The target is a class I SAM-dependent methyltransferase from Thermococcus.

Target sequence: MSLEELYSYLRGYMDPGSETARKRYMALKAFFNWTVKKTLLPDGRRLRILDLCAGTGIAGAALLEVLKEWGVEASLTLVDKRKEDILKVESWLSGEGEVYGAVMDCLDDLSKLGEFDVALMWGYTMAHFDPYQAADLFANVSRVLTPSGVFMIEEMDRFGTFFYRGAYREIVPEVKGENYTVVSLDEGYDPLRGVILRSYYRLPGSEKIGEIETRYWDLAGLAGMGKLVFEKVKIIPRKEHGNVEVGDILYFREPKTQRA

Starting nanobody, numbered sequentially along the chain: QVQLQESGGGLVQAGDSLRLSCTTSGSILNILTTGWFRQAPGEEREFGASISWTGRTRYADSVKGRFTISRDNAKNTVYLQMNSLKAEDTAVYYCAATNSVRSRDARYYQYWGQGTQVTVSS

A model of the two together, with the target as the first chain:
């Protein structure tokens, strides 16, 4: 079982033909419309969007379509390891447009992609990064944003939810499909990297489909890491933006100067 | 650094068939779409057909039903099968490649072949 196959079980299938995925897409459009109304994006009539770990590009596509509705010219570049998922972005979009794909790891050097005004990391994906990887990610993103650039991450406070409020479980049903359930099991904690190893099984039966290291970030910890490379940092909780279908937002802007 | 090489052009009679080939070499990992464009003398390049890495195809209305685009990923080759050729199909045919997931517009294509002449006599 490849790591990419395991991730397809875990991401909650975001196929554009799925009713669940289309409901989420509409919620994302509403959220991004809110960000335009609140002037949270860089000024200008033309914005270049970078969608990191994009999957099918649901978030980048939603922002691109909203900007079009506001009369703002925009381009979208999707970064993901899975070429076939990148190609599904077309199903979110209406008409022709500047939409590009980069088949690569988002932790790799992004500078070859050019410069961007808005970067996105959507879908609660920071749990897949330990603190060293998160530091690299923030540095990589800051290097490819304009001086007025914005980076937004959709997340939740996992430490608060799972450990402070006690929702952590040794066994977790992660995905319920038509004829199967994927469960995860705690296999141990690595204090040197700050991750819990979780193994994944498909039921009925007991087929092990993979293992993932998971870090239960608090929002403040992620915001603090971004503060090292961004001048302005804000956490926008769900209560503030009001969209129950969208997570808390880590909002970073103005990359610090002088990156070598 | 992507290179495209067309082959298979030539002179044919109206009603005949012809198959063009486009072989891609170099740094092809990020090539998501390969297309065929054509240019008649004194005209701008016109979209003909495109195919994504996963096999999704698109056609201009003028060639739909007569042309078929296909790909062989093992050979890094894209084919344009042109059937029921007409005098209006006379043009230089260009293979092009892009990292765009959707493009019928030549401006989104970064890599171009040198072209192969197709001439259809009546």
């Amino acid at each position: 079982m490849s790591l990419e196959e395991l991730y397809s079980y875990l991401r909650g299938y975001m196929d554009p033909g799925s009713e669940t995925a289309r409901k989420r897409y509409m919620a994302l459009k509403a959220f991004f419309n809110w960000t335009v109304k609140k002037t949270l994006l860089p000024d200008g009539r033309r914005l270049r969007i970078l969608d990191l770990c994009a999957g099918t590009g649901i978030a980048g596509a939603a922002l691109l379509e909203v900007l079009k509705e506001w009369g703002v010219e925009a381009s979208l570049t999707l970064v993901d390891k899975r070429k076939e998922d990148i190609l599904k972005v077309e199903s979110w979009l209406s008409g022709e447009g500047e939409v590009y794909g980069a088949v690569m790891d988002c932790l790799d050097d992004l500078s070859k992609l050019g410069e961007f005004d808005v970067a996105l990391m959507w879908g609660y994906t920071m749990a897949h990064f330990d603190p060293y990887q998160a530091a690299d990610l923030f540095a990589n993103v800051s290097r490819v944003l304009t001086p007025s650039g914005v980076f937004m991450i959709e997340e939740m406070d996992r430490f608060g939810t799972f450990f402070y409020r006690g929702a952590y479980r040794e066994i977790v049903p992660e995905v319920k499909g038509e004829n199967y359930t994927v469960v995860s099991l705690d296999e141990g904690y690595d204090p040197l990297r700050g991750v819990i190893l979780r193994s994944y099984y498909r039921l009925p039966g007991s087929e092990k489909i993979g293992e993932i290291e998971t870090r239960y970030w608090d929002l403040a910890g992620l915001a603090g890491m971004g503060k090292l490379v961004f001048e302005k940092v804000k956490i926008i909780p769900r209560k503030e933006h009001g969209n129950v279908e969208v997570g808390d937002i880590l909002y970073f802007r103005e990359p610090k100067t002088q990156r070598a | 650094q992507v290179q495209l090489q067309e082959s298979g052009g030539g002179l044919v009679q109206a009603g005949d068939s012809l198959r063009l080939s486009c072989t891609t070499s170099g740094s092809i990992l990020n090539i998501l779409t390969t297309g065929w464009f054509r240019q008649a003398p004194g005209e701008e390049r016109e979209f003909g057909a495109s195919i994504s890495w996963t096999g999704r195809t698109r056609y201009a209305d003028s060639v739909k039903g007569r042309f078929t685009i296909s790909r062989d990923n093992a050979k890094n080759t894209v084919y344009l099968q042109m059937n029921s050729l007409k005098a209006e199909d006379t043009a230089v045919y260009y293979c092009a490649a892009t990292n765009s997931v959707r493009s019928r517009d030549a401006r989104y294509y970064q890599y171009w072949g040198q072209g192969t002449q197709v001439t259809v006599s009546s």

All structures and binding effects described here are computed, and only experiments could confirm them.

The first round substitutes R to Y at binder position 58 (CDR2) and R to T at 104 (CDR3). R58 forms a salt bridge with target E90, and R104 lies against target E96. Predicted binding is greatly improved, and the variant becomes the reference. Y58 hydrogen-bonds to E90, while T104 adds backbone and side-chain hydrogen bonds to E96. Well-placed hydroxyls may suit these carboxylates better than flexible arginines, although the two effects cannot be separated.

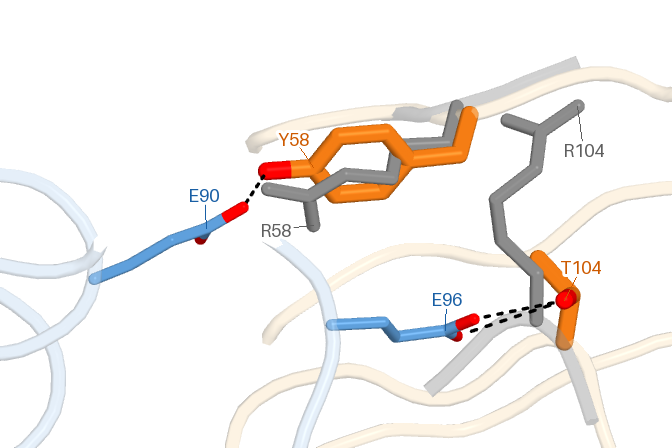
R to Y at 58 and R to T at 104 beside target E90 and E96, with old side chains gray, new ones orange and target residues blue. Only one of the repeated predictions is pictured each time, with dashes for its possible hydrogen bonds; the discussion ignores those that don't recur across predictions.

Round two changes I to A at position 31 (CDR1) and Y to N at 108 (CDR3). The I31 backbone hydrogen-bonds to target K83, and Y108 rests on target E98. The variant ranks far lower, with no reliable binding pose. Alanine retains the backbone groups, so lost bulk supporting the loops is a possible cause.

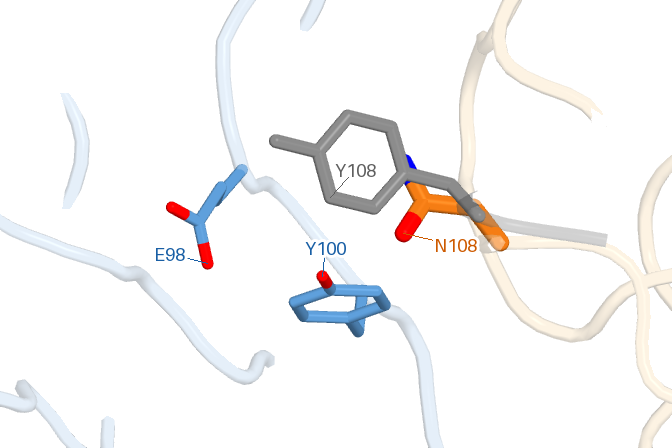
Y to N at 108, with target E98 and Y100.

Next come W to L at position 53 and R to V at 56, both in CDR2. W53 covers target K83 and E84, and R56 pairs with target E90. These substitutions are predicted to be severely damaging, leaving the pose uncertain. Valine cannot form the salt bridge, and leucine probably covers the target helix less well than a flat ring.

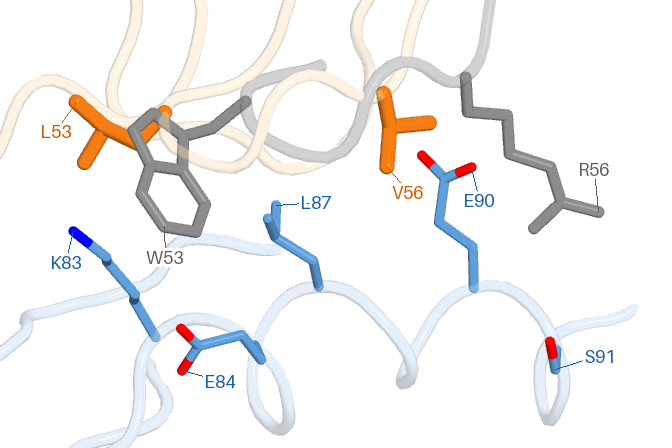
W to L at 53 and R to V at 56, with target K83, E84, L87 and E90.

Round four tests L to M at position 29 (CDR1) and N to L at 99 (CDR3). L29 contacts target V103 and bonds through its backbone to target K83. N99 lies against target Y100 and pairs backbones with target G101. The variant comes out far behind in the prediction, without a dependable pose. Asparagine may help shape CDR3 for pairing with this strand, though methionine could also be responsible.

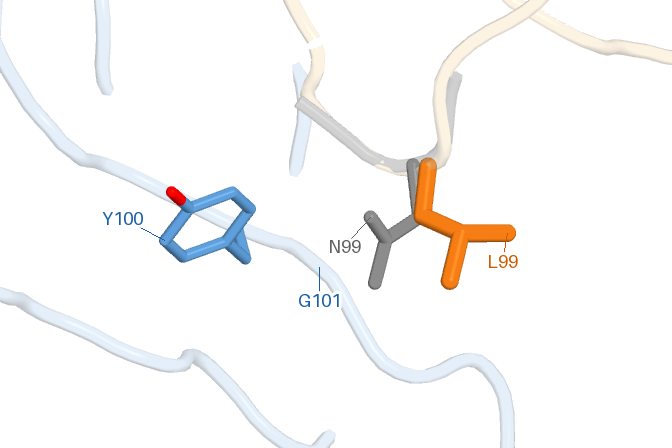
N to L at 99, overlaid on the reference pose, with target Y100 and G101.

Round five combines N to F at position 30 with N to E at 99. N30 hydrogen-bonds to the backbone of target V103, further along the strand that N99 holds. Predicted binding is sharply reduced. The nanobody shifts: F30 settles against target Y100, A102 and L113, and E99 touches Y100 without bonding to G101. The bonds from binder L29 and I31 to target K83 also disappear, suggesting that new hydrophobic contact does not repay the lost hydrogen bonds.

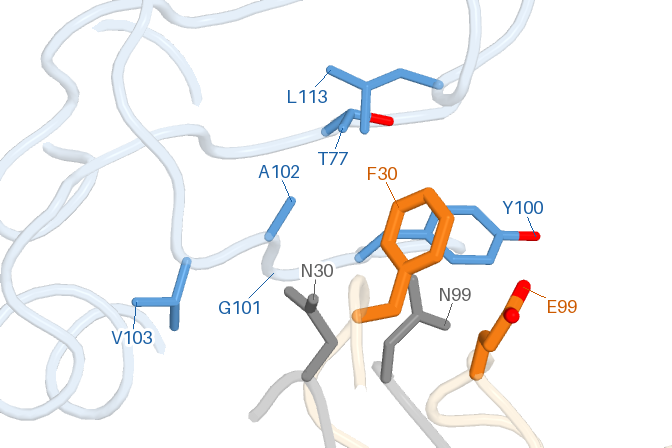
N to F at 30 and N to E at 99, with target Y100, G101, A102, V103 and L113.

Round six introduces L to M at position 29, Y to R at 58, N to S at 99 and Y to H at 108. The original residues contact target K83 and V103, E90, Y100 and G101, and E98, respectively. The combination is expected to hurt badly, and no convincing pose emerges. With all three CDRs altered, the cause cannot be located.

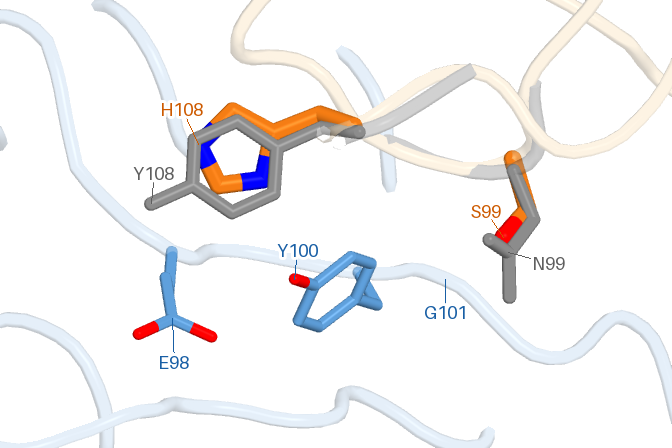
N to S at 99 and Y to H at 108, overlaid on the reference pose, with target E98, Y100 and G101.

Round seven makes L to V at position 29 and W to Y at 53. L29 touches target K83 and V103, and W53 touches target K83 and E84. The variant ranks higher and becomes the reference. V29 preserves the leucine's contacts, while Y53 lies against K83 and L87. Both keep their chemical character in a smaller form, which may fit more comfortably.

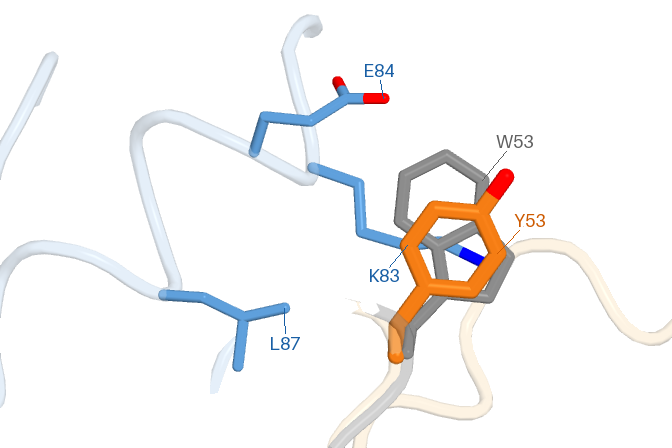
W to Y at 53, with target K83, E84 and L87.

In round eight, Y to M at position 53 accompanies R to S at 102 (CDR3). Y53 sits on target K83 and L87, and R102 forms a salt bridge with target E90. The pair ranks much lower, and its placement is uncertain. As in round three, a ring at 53 and a charge near E90 go together, so either loss could matter.

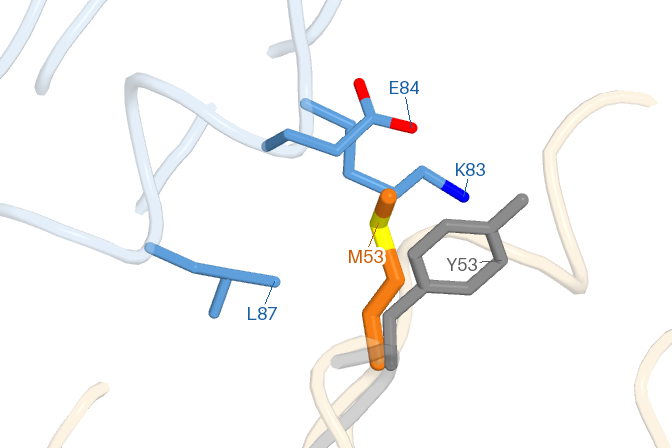
Y to M at 53, overlaid on the reference pose, with target K83, E84 and L87.

Round nine brings V to Y at position 29, T to W at 54, S to Y at 100 and T to Y at 104. On the target, V29 meets K83 and V103, T54 meets E84 and L87, S100 meets the V99 backbone and Y100, and T104 meets E96. Predicted binding is heavily reduced, with no trustworthy pose. So many rigid rings replacing small residues plausibly crowd the interface.

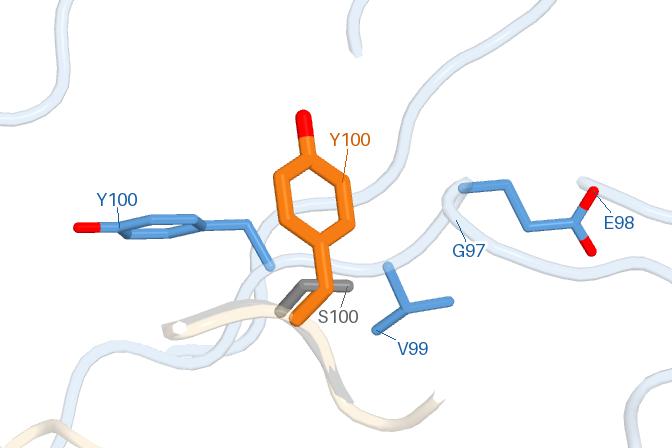
S to Y at 100, with target G97, E98, V99 and Y100.

Round ten applies S to Q at position 52, Y to S at 58, S to E at 100 and R to A at 102. S52 only grazes target L87, S100 holds the target strand, and Y58 and R102 engage target E90. The variant falls far behind in the prediction and lacks a settled pose. E90 probably loses partners, and the new glutamate may be repelled by this acidic surface.

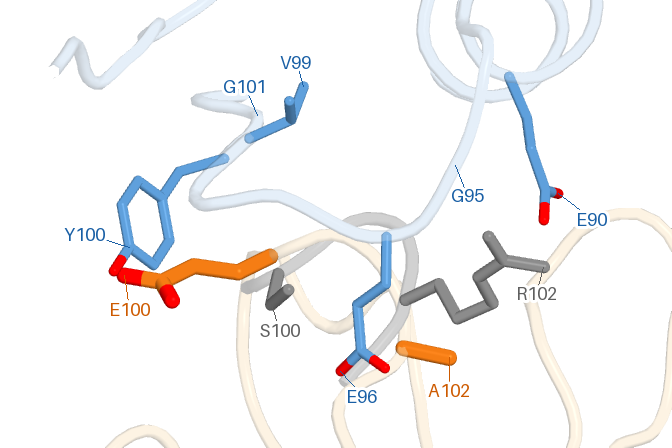
S to E at 100 and R to A at 102, overlaid on the reference pose, with target E90, E96, V99 and Y100.

Round eleven pairs V to L at position 29 with R to S at 102. V29 touches target K83 and V103, and R102 bridges to target E90. The result ranks far lower. Yet L29 keeps the same contacts, and S102 still reaches E90 through a hydrogen bond. Losing the charge may matter in this setting, but the contacts do not clearly explain so large a drop.

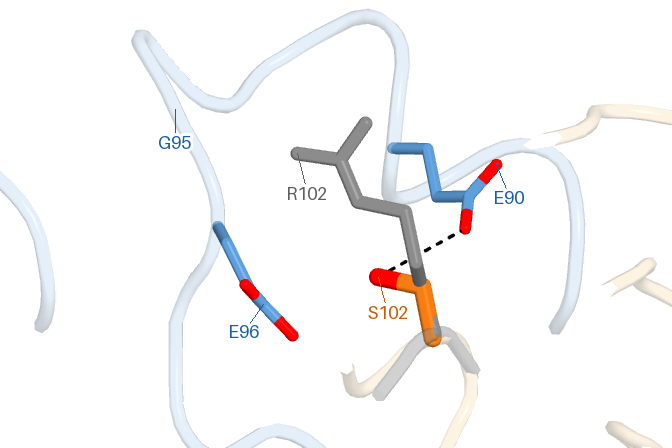
R to S at 102, with target E90, G95 and E96.

Round twelve alters CDR1 with I to T at position 28 and T to V at 33. I28 scarcely reaches target K83, and T33 has no consistent target contact. The pair is predicted to be advantageous and becomes the reference. The T28 backbone now hydrogen-bonds to K83, while V33 still makes no lasting contact. Target L87 gains binder S52 as a neighbor and loses T54. A subtle reseating of the loops may be responsible.

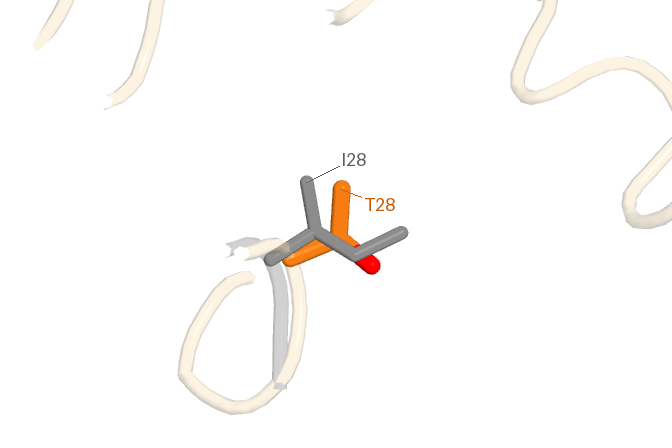
I to T at 28, with no target residue near enough to be drawn.

Round thirteen tries Y to W at position 53 and N to R at 99. Y53 rests on target K83, and N99 contacts target Y100 and G101. The substitutions are expected to hurt considerably. W53 still touches K83, and R99 keeps the Y100 contact and backbone pairing, but the asparagine's side-chain bond to the G101 backbone is gone. Since earlier references carried W53, position 99 is the likelier cause.

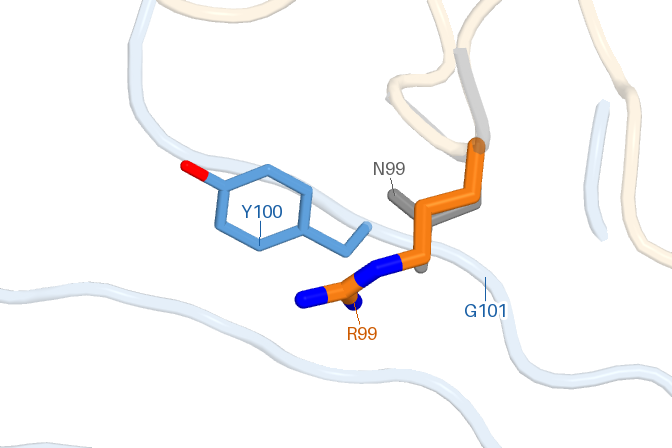
N to R at 99, with target Y100 and G101.

Round fourteen changes CDR3 with S to R at position 100, R to S at 102, R to K at 107 and Y to D at 108. On the target, S100 contacts V99 and Y100, R102 contacts E90, and Y108 contacts E98, while R107 has no steady partner. The variant comes out ahead in the prediction and becomes the reference. R100 bonds to the target G97 backbone and lies along E98 and Y100, and S102 hydrogen-bonds to E90. K107 and D108 make no stable contacts, and T104 loosens its hold on target E96. The new arginine may offset the charge lost at 102 and take over E98 from Y108, which could explain why serine fares better here than before.

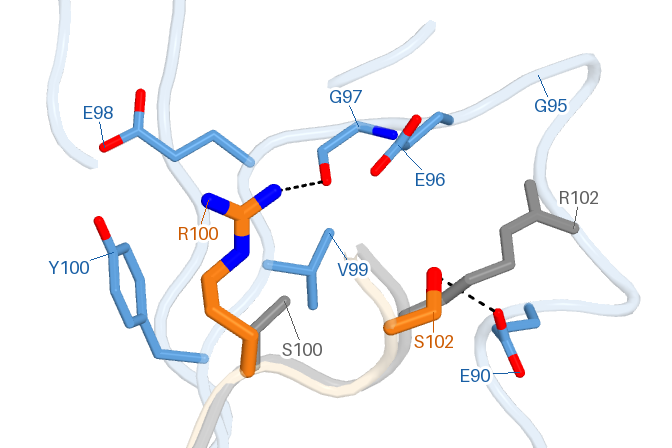
S to R at 100 and R to S at 102, with target E90, E96, G97, E98 and Y100.

This design is the best overall, ranking far higher than the start with a confidently predicted interface. It carries the substitutions from rounds one, seven, twelve and fourteen.

Final sequence: QVQLQESGGGLVQAGDSLRLSCTTSGSTVNILVTGWFRQAPGEEREFGASISYTGRTYYADSVKGRFTISRDNAKNTVYLQMNSLKAEDTAVYYCAATNRVSSTDAKDYQYWGQGTQVTVSS

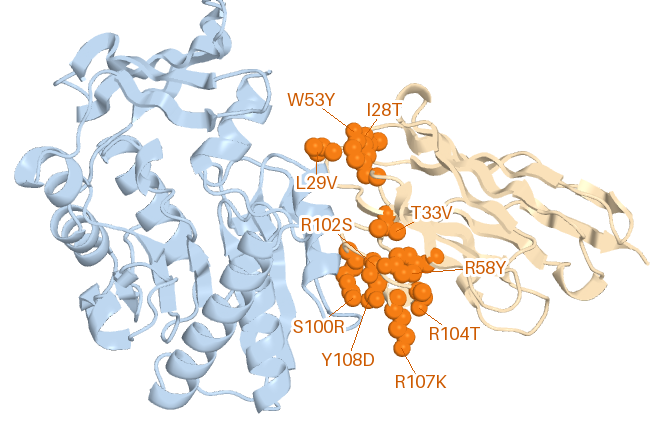
The final complex, with the target pale blue, the binder pale orange and side chains that differ from the start as orange spheres.

The predictions favor a binder that grips both the target's K83–E90 helix and its V99–V103 strand. On the helix, K83 takes backbone hydrogen bonds from binder positions 28, 29 and 31, and packing from L32 and an aromatic residue at 53. Target E90 suits hydrogen-bond donors and a positive charge, here binder Y58, S102 and R56. Along the strand, the favored arrangement keeps binder N30, N99 and V101 bonded to the target backbone, a compact hydrophobic residue at 29, and arginine at 100 reaching toward the acidic loop.

The predictions disfavor variants that replace either asparagine, remove the ring at 53, crowd small positions with aromatics, put an acid at binder position 100, or drop R102 without a new arginine nearby. Because every round combines substitutions, these preferences remain inferences about individual positions.